# Fitting a minibinder to LolA

The surface this binder covers is mostly β-strand, with hydrophobic and aromatic side chains across the middle and polar, often charged residues around the rim. It belongs to LolA, the outer membrane lipoprotein carrier protein of Pseudomonadota.

Target sequence: MKKYFSLIIFFFQIIPADASIKIDVINKLKKTENISFNFIQKINEKTEKGSCTILYPKKIFCEYFDKKGKILVSNGKSLVIKIKNTGAYYFYPLERTPLNLVLDKEFLISKIEQLDASQEDKNIIRFQIIENNQKINIFFDKKTKNLNGWEITDIYQNKNLTTISNILENQILNEKLFLLPKRTD

Starting binder, 66 residues: DEELKKMEKQIKELLKKNGYDLEEVLSEIFDNPDGSIDFSNLSSQESYAVLIFLMTYTSYLDELEE

The predicted pose of the binder on its target:
Amino acid sequence: MKKYFSLIIFFFQIIPADASIKIDVINKLKKTENISFNFIQKINEKTEKGSCTILYPKKIFCEYFDKKGKILVSNGKSLVIKIKNTGAYYFYPLERTPLNLVLDKEFLISKIEQLDASQEDKNIIRFQIIENNQKINIFFDKKTKNLNGWEITDIYQNKNLTTISNILENQILNEKLFLLPKRTD
Amino acid sequence: DEELKKMEKQIKELLKKNGYDLEEVLSEIFDNPDGSIDFSNLSSQESYAVLIFLMTYTSYLDELEE
């Protein structure tokens, strides 16, 4: 008669903050067709600066702010790095680099759905992706949900950290930006 | 730069193990206007380590002119 629980406790299911942020990041990525930004790239102790434009999927144009005129370009299949002053030029299939994954918005979304965010610092969240025995960290701004950068670690534990700022999204682009530079142009 | 010398030794050994020669790789990248290198003998991890070395090497050459 009086042995039943008359108090029904409604547990408010508080969605963890990282789950809410994750949903917002995914939605932001889905809406992003292109992104232009300034970057700081650090490889161990060396720092380089420049600007990039990404056209998803897998197209990127970067211009380094250096005296040598270094550019990095992908047309979605190949990656070229050219140093205009010295004529140094190297060509990679994009799919043989971790950048292939970073520039693949659908891949990022699918992995982020399966992952928990980590707090990198007060304002930055991180998703760690391990693919083909390569460790890729992808960073997002907690407030804006924008891409904040990525870090790729090689087999010798060298870290290539790219941090981005001054973001413009979904601009009208000159798609000729993504034509591969020729060695001799 | 001690860091670049360490990386160079590692990459030289990695390339040799896979049938490449570092001096030929550098010559092909810097001196051959039509050159490209087929790194198909390397794994993706090895290919990326070579790419990181090449990026560091070119940055070092940039500093030498200053």

The binder lays its third helix along this surface, while its second helix and the following loop run beside target residues 88–92. Each candidate is compared with the parent sequence, the best design up to that point. All structures and effects on binding here are computed, not measured, and may be mistaken.

## 1. Position 35, in the loop

What happens when Gly35→Lys puts a long, charged side chain in the binder's loop? Predicted affinity is about unchanged. The glycine's backbone hydrogen bonds to target Arg183, whereas the lysine only grazes that residue. Binder Pro33 comes to rest against the arginine, perhaps making up the difference. The parent sequence keeps its glycine.

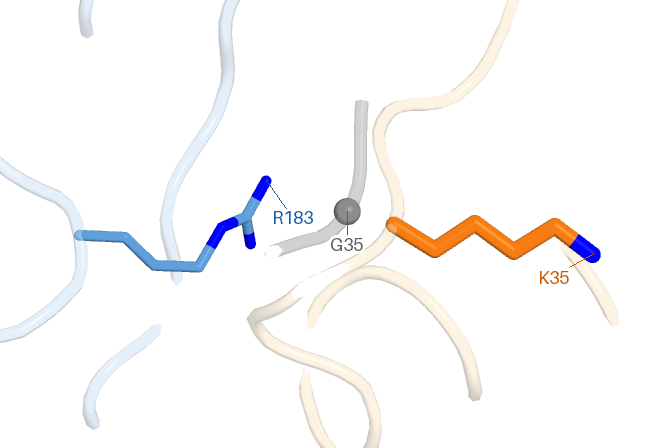
Gly35→Lys near target Arg183, with the old side chain in gray, the new one in orange and target residues in blue. Throughout, dashed lines are the polar contacts of just the one model drawn; some don't hold up in repeat predictions, and the text doesn't count them.

## 2. Position 28, in the second helix

How does the binder respond to Glu28→Ser? The predicted effect is strongly positive. The glutamate hardly reaches target Arg183, but the serine forms a backbone hydrogen bond to it, while binder Pro33 and Gly35 give up theirs. Next door, Ile29 and Phe30 gain contacts with target Ala88 and Thr86. A smaller side chain may let this helix settle closer to the target. Ser28 enters the parent sequence.

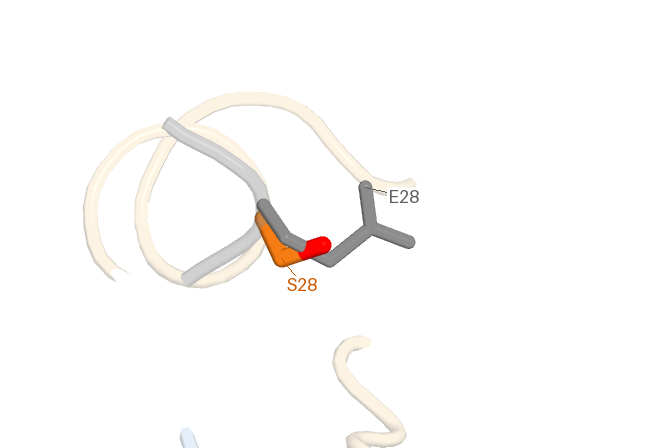
Glu28→Ser, with no target residue near enough to be drawn.

## 3. Position 45, early in the third helix

What does Gln45→His do? This candidate is expected to be a weaker binder. Both side chains lie against target Gln134 and Ile155, but only the glutamine hydrogen bonds to the backbone of target Asn132. The rigid ring probably cannot aim its polar atoms as the flexible amide does. Gln45 stays.

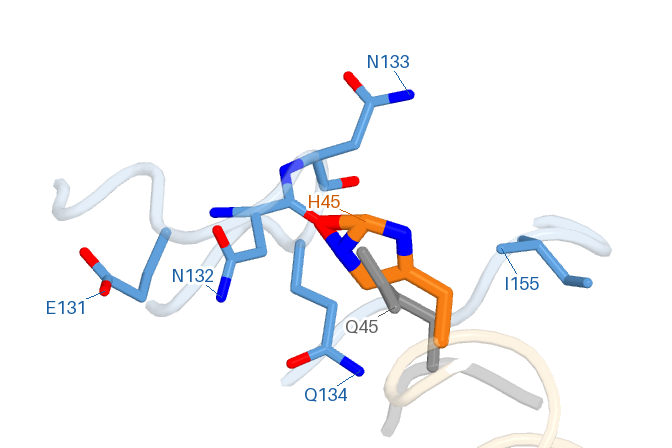
Gln45→His beside target Asn132, Asn133, Gln134 and Ile155.

## 4. Position 51, in the middle of the third helix

Does it matter where a side chain branches, as in Leu51→Ile? It does, and predicted affinity decreases. Leucine sits against target Tyr90, Tyr92 and Thr97, and isoleucine trades Tyr90 for Pro98. Binder Ile29 also loses its backbone pairing with target Tyr89. Branching nearer the backbone seems to change the fit enough to loosen the neighboring segment, and the mutation is dropped.

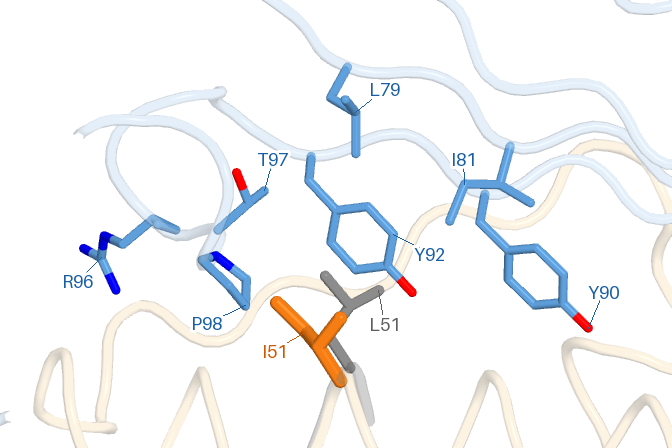
Leu51→Ile among target Tyr90, Tyr92, Thr97 and Pro98.

## 5. Position 48, an aromatic ring

What follows when Tyr48→Phe removes a hydroxyl group? The mutation is predicted to be damaging. The ring still meets target Pro98, Ile152 and Asp154, but the hydrogen bond to target Asn160 and the contact with Thr97 disappear. This partly polar site appears to use the hydroxyl as well as the ring, so the tyrosine is retained.

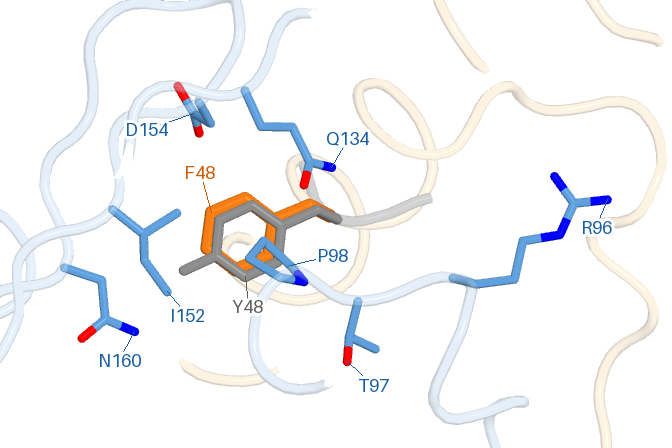
Tyr48→Phe with target Thr97, Pro98, Ile152, Asp154 and Asn160.

## 6. Position 31, after the second helix

What comes of Asp31→Gly? The predicted effect is strongly negative. The aspartate only brushes target Arg183, yet with glycine the binder can no longer be placed on the target with confidence. So faint a contact does not explain this. Aspartate may help shape the loop, which glycine would leave more flexible. Asp31 remains.

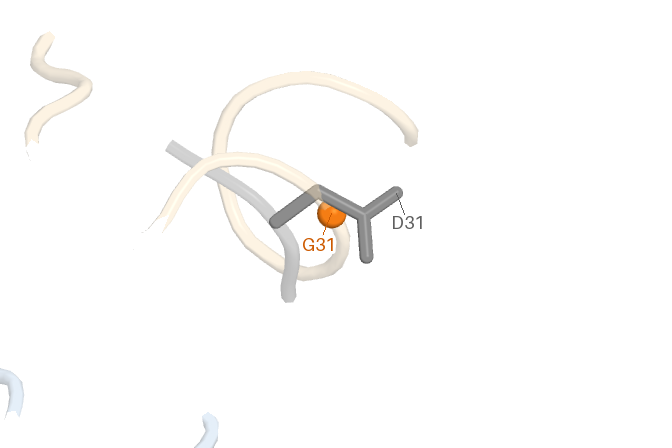
Asp31→Gly, with no target residue within drawing distance.

## 7. Position 52, in the third helix

How does the exchange of isomers Ile52→Leu fare? It is predicted to be advantageous. Leucine keeps the contacts with target Ile43 and Asn160 and also reaches Asp154 and Asn158. Its branch lies farther from the backbone, which plausibly fills this space better, and leucine is generally more comfortable in a helix. The parent sequence now carries Ser28 and Leu52.

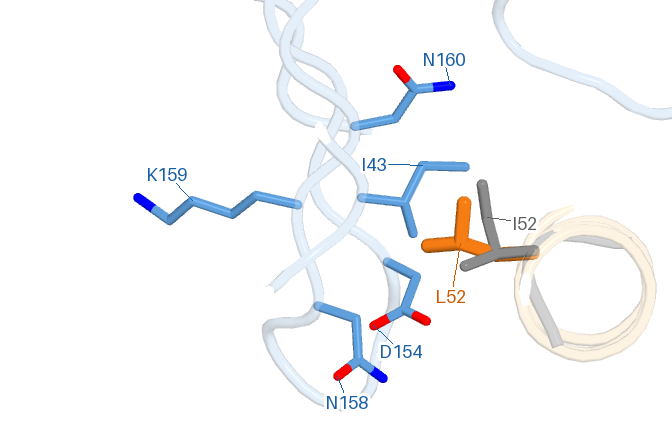
Ile52→Leu facing target Ile43, Asp154, Asn158 and Asn160.

## 8. Position 29, in the second helix

If a residue hydrogen bonds through its backbone, does a side-chain change like Ile29→Lys matter? Here predicted affinity falls. Isoleucine pairs with the backbone of target Tyr89 and makes a backbone hydrogen bond to Arg183, while lysine holds no lasting contact with the target. Binder Phe30 also leaves target Thr86, Gly87 and Ala88. The hydrophobic side chain probably helps position this whole segment, and it is kept.

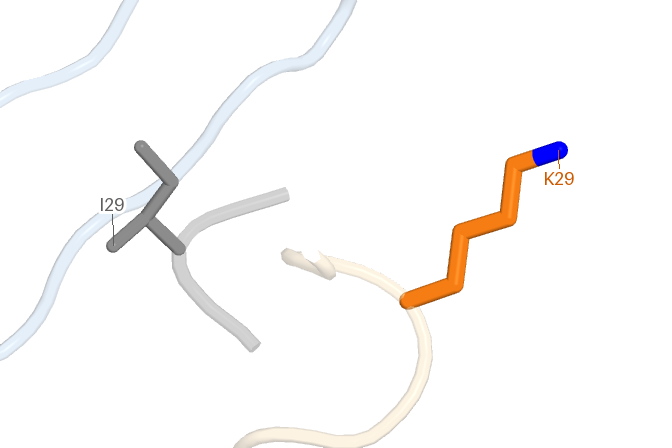
Ile29→Lys, with the old binder superimposed on the new pose and no target residue close enough to show.

## 9. Position 51, with a longer chain

What does the unbranched side chain of Leu51→Met bring? The predicted effect is negative. Methionine reaches target Leu79 and stays against Tyr92 and Thr97, but it loses Tyr90 and the backbone hydrogen bond to Tyr92. As with isoleucine, a new contact seems not to repay the loss at Tyr90. The parent sequence is unchanged.

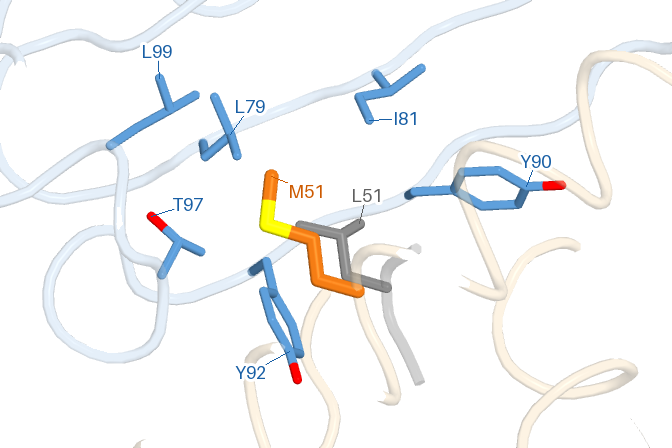
Leu51→Met among target Leu79, Ile81, Tyr90, Tyr92 and Thr97.

## 10. Position 58, later in the third helix

How much does the methyl group removed by Thr58→Ser count? Without it, the candidate is expected to be a much weaker binder. Threonine rests against target Ile83 and Tyr90 and hydrogen bonds to the tyrosine. Serine instead bonds to target Lys68 and Lys70, and binder Phe30 loses touch with target Thr86 and Gly87. The methyl group likely helps seat the helix against the hydrophobic surface, so Thr58 stays.

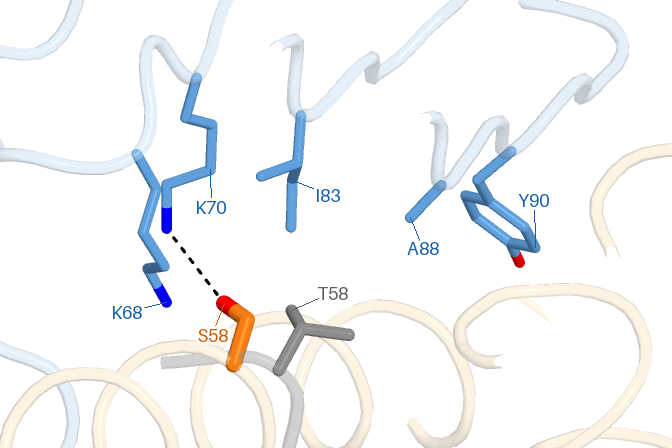
Thr58→Ser between target Lys68, Lys70, Ile83 and Tyr90.

## 11. Position 54, beside a target tyrosine

What happens when Leu54→Asn substitutes a polar side chain of similar size? Predicted affinity decreases sharply. Asparagine still touches target Tyr90 and gains a hydrogen bond to Tyr92, but the backbone hydrogen bond to Tyr90 goes, as does the pairing of binder Ile29 with target Tyr89. Shielding an amide from water is costly, and leucine is probably the better partner for the aromatic ring. The candidate is set aside.

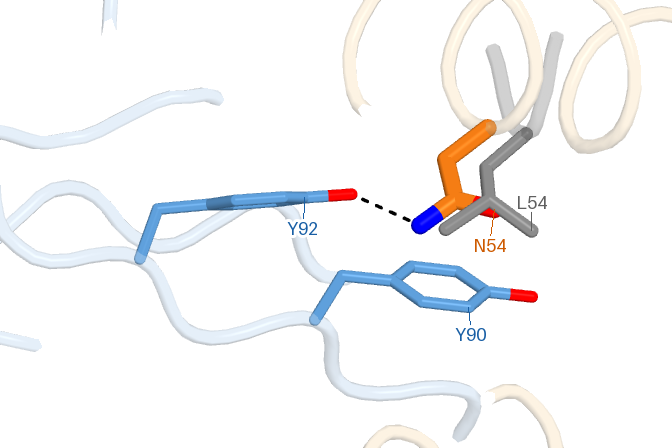
Leu54→Asn next to target Tyr90 and Tyr92.

## 12. Position 35, with a small side chain

How does the loop take Gly35→Ser? This mutation is predicted to be damaging. In the current parent sequence, Gly35 pairs with the backbone of target Phe91, and serine exchanges that for a backbone hydrogen bond to Arg183. Lysine made little difference here earlier, but in a parent where the glycine bonded to Arg183. The cost may therefore lie in losing the Phe91 pairing rather than in having a side chain at all. Glycine is kept.

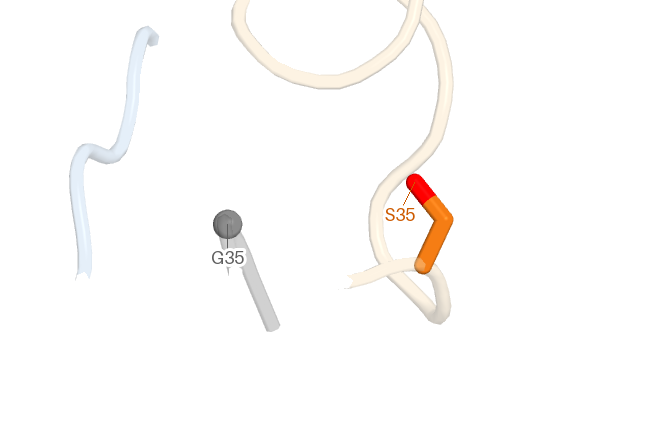
Gly35→Ser, with the old binder overlaid on the new pose and no target residue in drawing range.

## 13. Position 51, with an amide

What about Leu51→Gln, which resembles methionine in length but is polar? The predicted effect is negative, and large. Of leucine's partners, target Tyr90, Tyr92 and Thr97, only Tyr92 remains. Binder Ser28 and Ile29 also lose their backbone hydrogen bonds to the target. Since both hydrophobic replacements cost less, the site appears to need a nonpolar side chain. The parent sequence keeps Leu51.

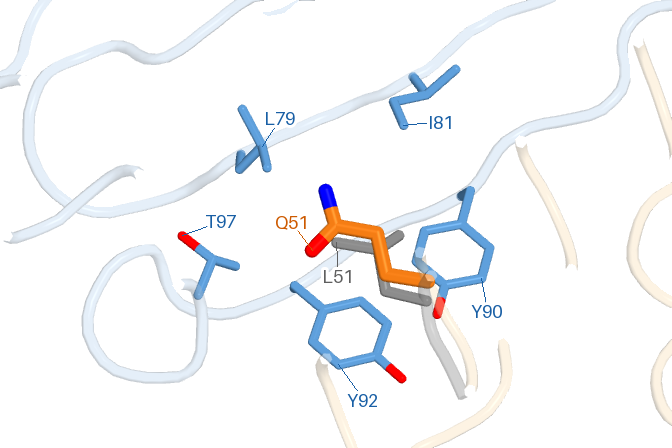
Leu51→Gln with target Leu79, Ile81, Tyr90, Tyr92 and Thr97.

## 14. Position 60, late in the third helix

What does Tyr60→Phe tell us about this hydroxyl? The mutation is predicted to be tolerated, with essentially no change. Either ring lies against target Lys46, and phenylalanine also touches target Glu48. Unlike binder Tyr48, this tyrosine makes no hydrogen bond to the target, which may be why its hydroxyl is dispensable. With no gain, the mutation is not carried forward.

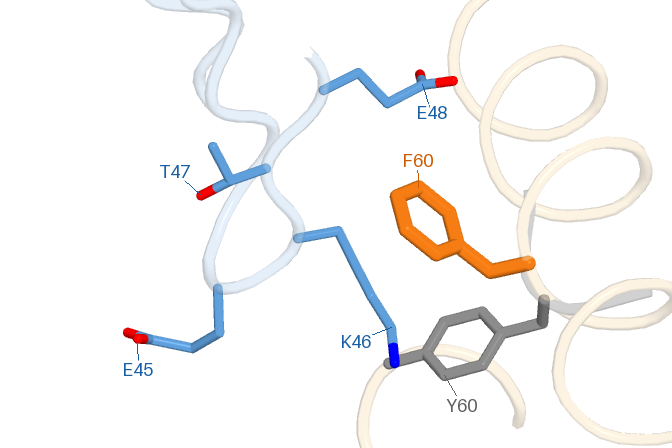
Tyr60→Phe alongside target Lys46 and Glu48.

## 15. Positions 37 and 51

What happens with the pair Ile37→His/Leu51→Met? Predicted affinity increases greatly. Ile37 has only a glancing contact with target Phe91, whereas His37 pairs with the backbones of target Tyr89 and Phe91, extending the target's sheet, and leans on Tyr90. Binder Ile29 gives up its own pairing with Tyr89. Met51 again leaves Tyr90, but now reaches both Leu79 and Ile81 of the target.

Methionine alone was unfavorable in this same parent, so adding the histidine turns the result around, perhaps partly by covering Tyr90. His37 was never tried alone, so we cannot tell whether Met51 helps it or is simply carried along. Both enter the parent sequence.

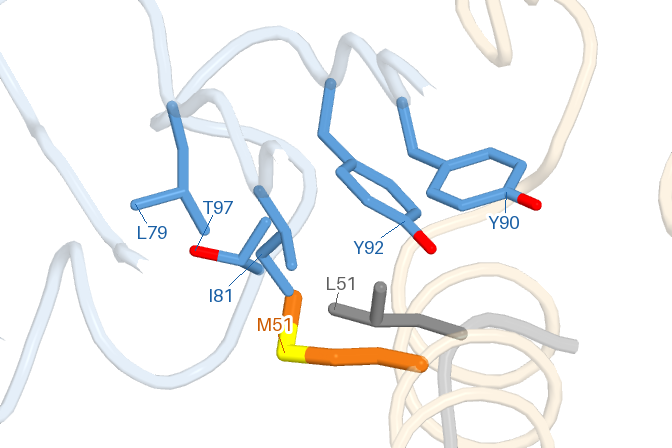
The Leu51→Met half of the pair, with target Leu79, Ile81, Tyr90, Tyr92 and Thr97.

## 16. Position 44, at the start of the third helix

What is the effect of Ser44→Val? The candidate is expected to be a far weaker binder. Serine lies against target Arg96, while valine meets target Asn132 instead and the binder moves on the surface. Binder Val25 and Ser28 lose their backbone hydrogen bonds to target Tyr90 and Thr86. A branched, nonpolar group may fit poorly in this polar corner and push the binder out of position. Ser44 stays.

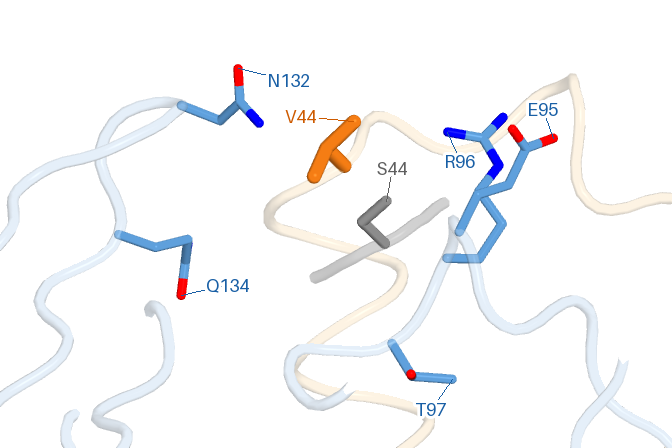
Ser44→Val near target Arg96, Asn132 and Gln134.

## 17. Position 45, with a shorter amide

What changes with Gln45→Asn? Predicted affinity holds about level. Glutamine, in this parent, hydrogen bonds to the backbone of target Asn133. Asparagine bonds to target Gln134 instead, and both touch Ile155. Together with the histidine result, this suggests that making a hydrogen bond here matters more than which partner is used. The parent sequence retains glutamine.

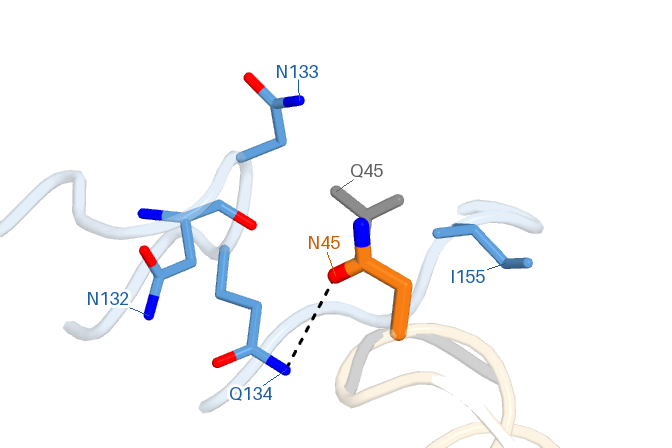
Gln45→Asn beside target Asn133, Gln134 and Ile155.

## 18. Positions 44 and 45

How do the neighbors behave together in Ser44→Val/Gln45→Asn? The combination is predicted to be severely damaging. Asn45 hydrogen bonds to target Gln134 and the backbone of Asn132, but Val44 again abandons Arg96. The binder is displaced, and its Val25 loses the bond to target Tyr90. The single mutations point to valine as the cause, and the asparagine's hydrogen bonds do not offset it. This candidate is not adopted.

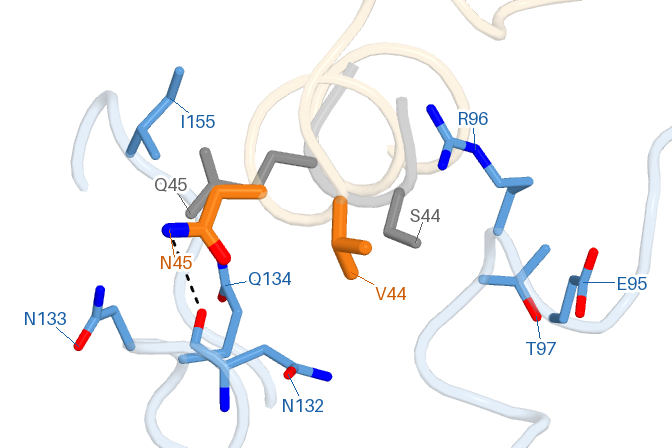
Ser44→Val/Gln45→Asn with target Arg96, Asn132, Gln134 and Ile155.

## What LolA asks of a binder

The best design overall is candidate 15, which carries Glu28→Ser/Ile37→His/Leu51→Met/Ile52→Leu. Its interface is modelled with confidence, and it is expected to be a much stronger binder than the starting design.

Final sequence: DEELKKMEKQIKELLKKNGYDLEEVLSSIFDNPDGSHDFSNLSSQESYAVMLFLMTYTSYLDELEE

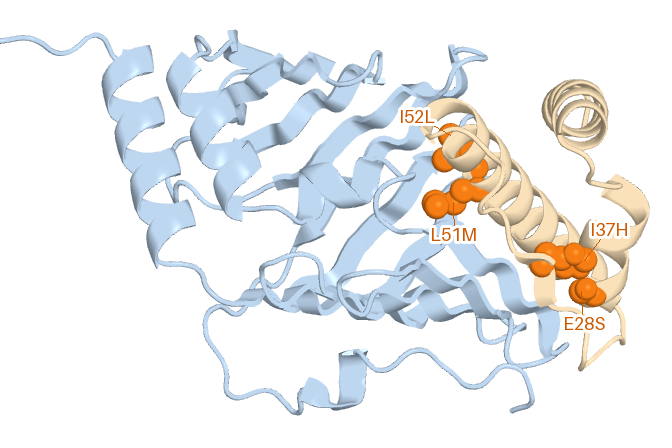
The final complex, with the target in pale blue, the binder in pale orange and the side chains that differ from the start as orange spheres.

The predictions favor a third helix with a hydrophobic middle. Binder Leu52 lies against target Ile43, and Leu54 against Tyr90. Position 51 needs a nonpolar side chain: leucine in the earlier parents, or methionine reaching target Leu79 and Ile81 when His37 accompanies it. Tyr48 and Thr58 do better than phenylalanine and serine, apparently because each combines a nonpolar surface with a hydroxyl.

Beside the helix, the predictions favor backbone pairing with target Tyr89 and Phe91, supplied in the final design by binder Gly35, His37 and Phe39. Serine at 28 and isoleucine at 29 suit the approach to this strand. At the polar rim, the preference is for serine at 44, next to target Arg96, and an amide at 45, while position 60 accepts either tyrosine or phenylalanine.

The changes to avoid, by these predictions, are polar side chains at 51 and 54, isoleucine at 51, lysine at 29, glycine at 31, valine at 44, histidine at 45, and serine at 35 when the glycine there pairs with the target's strand.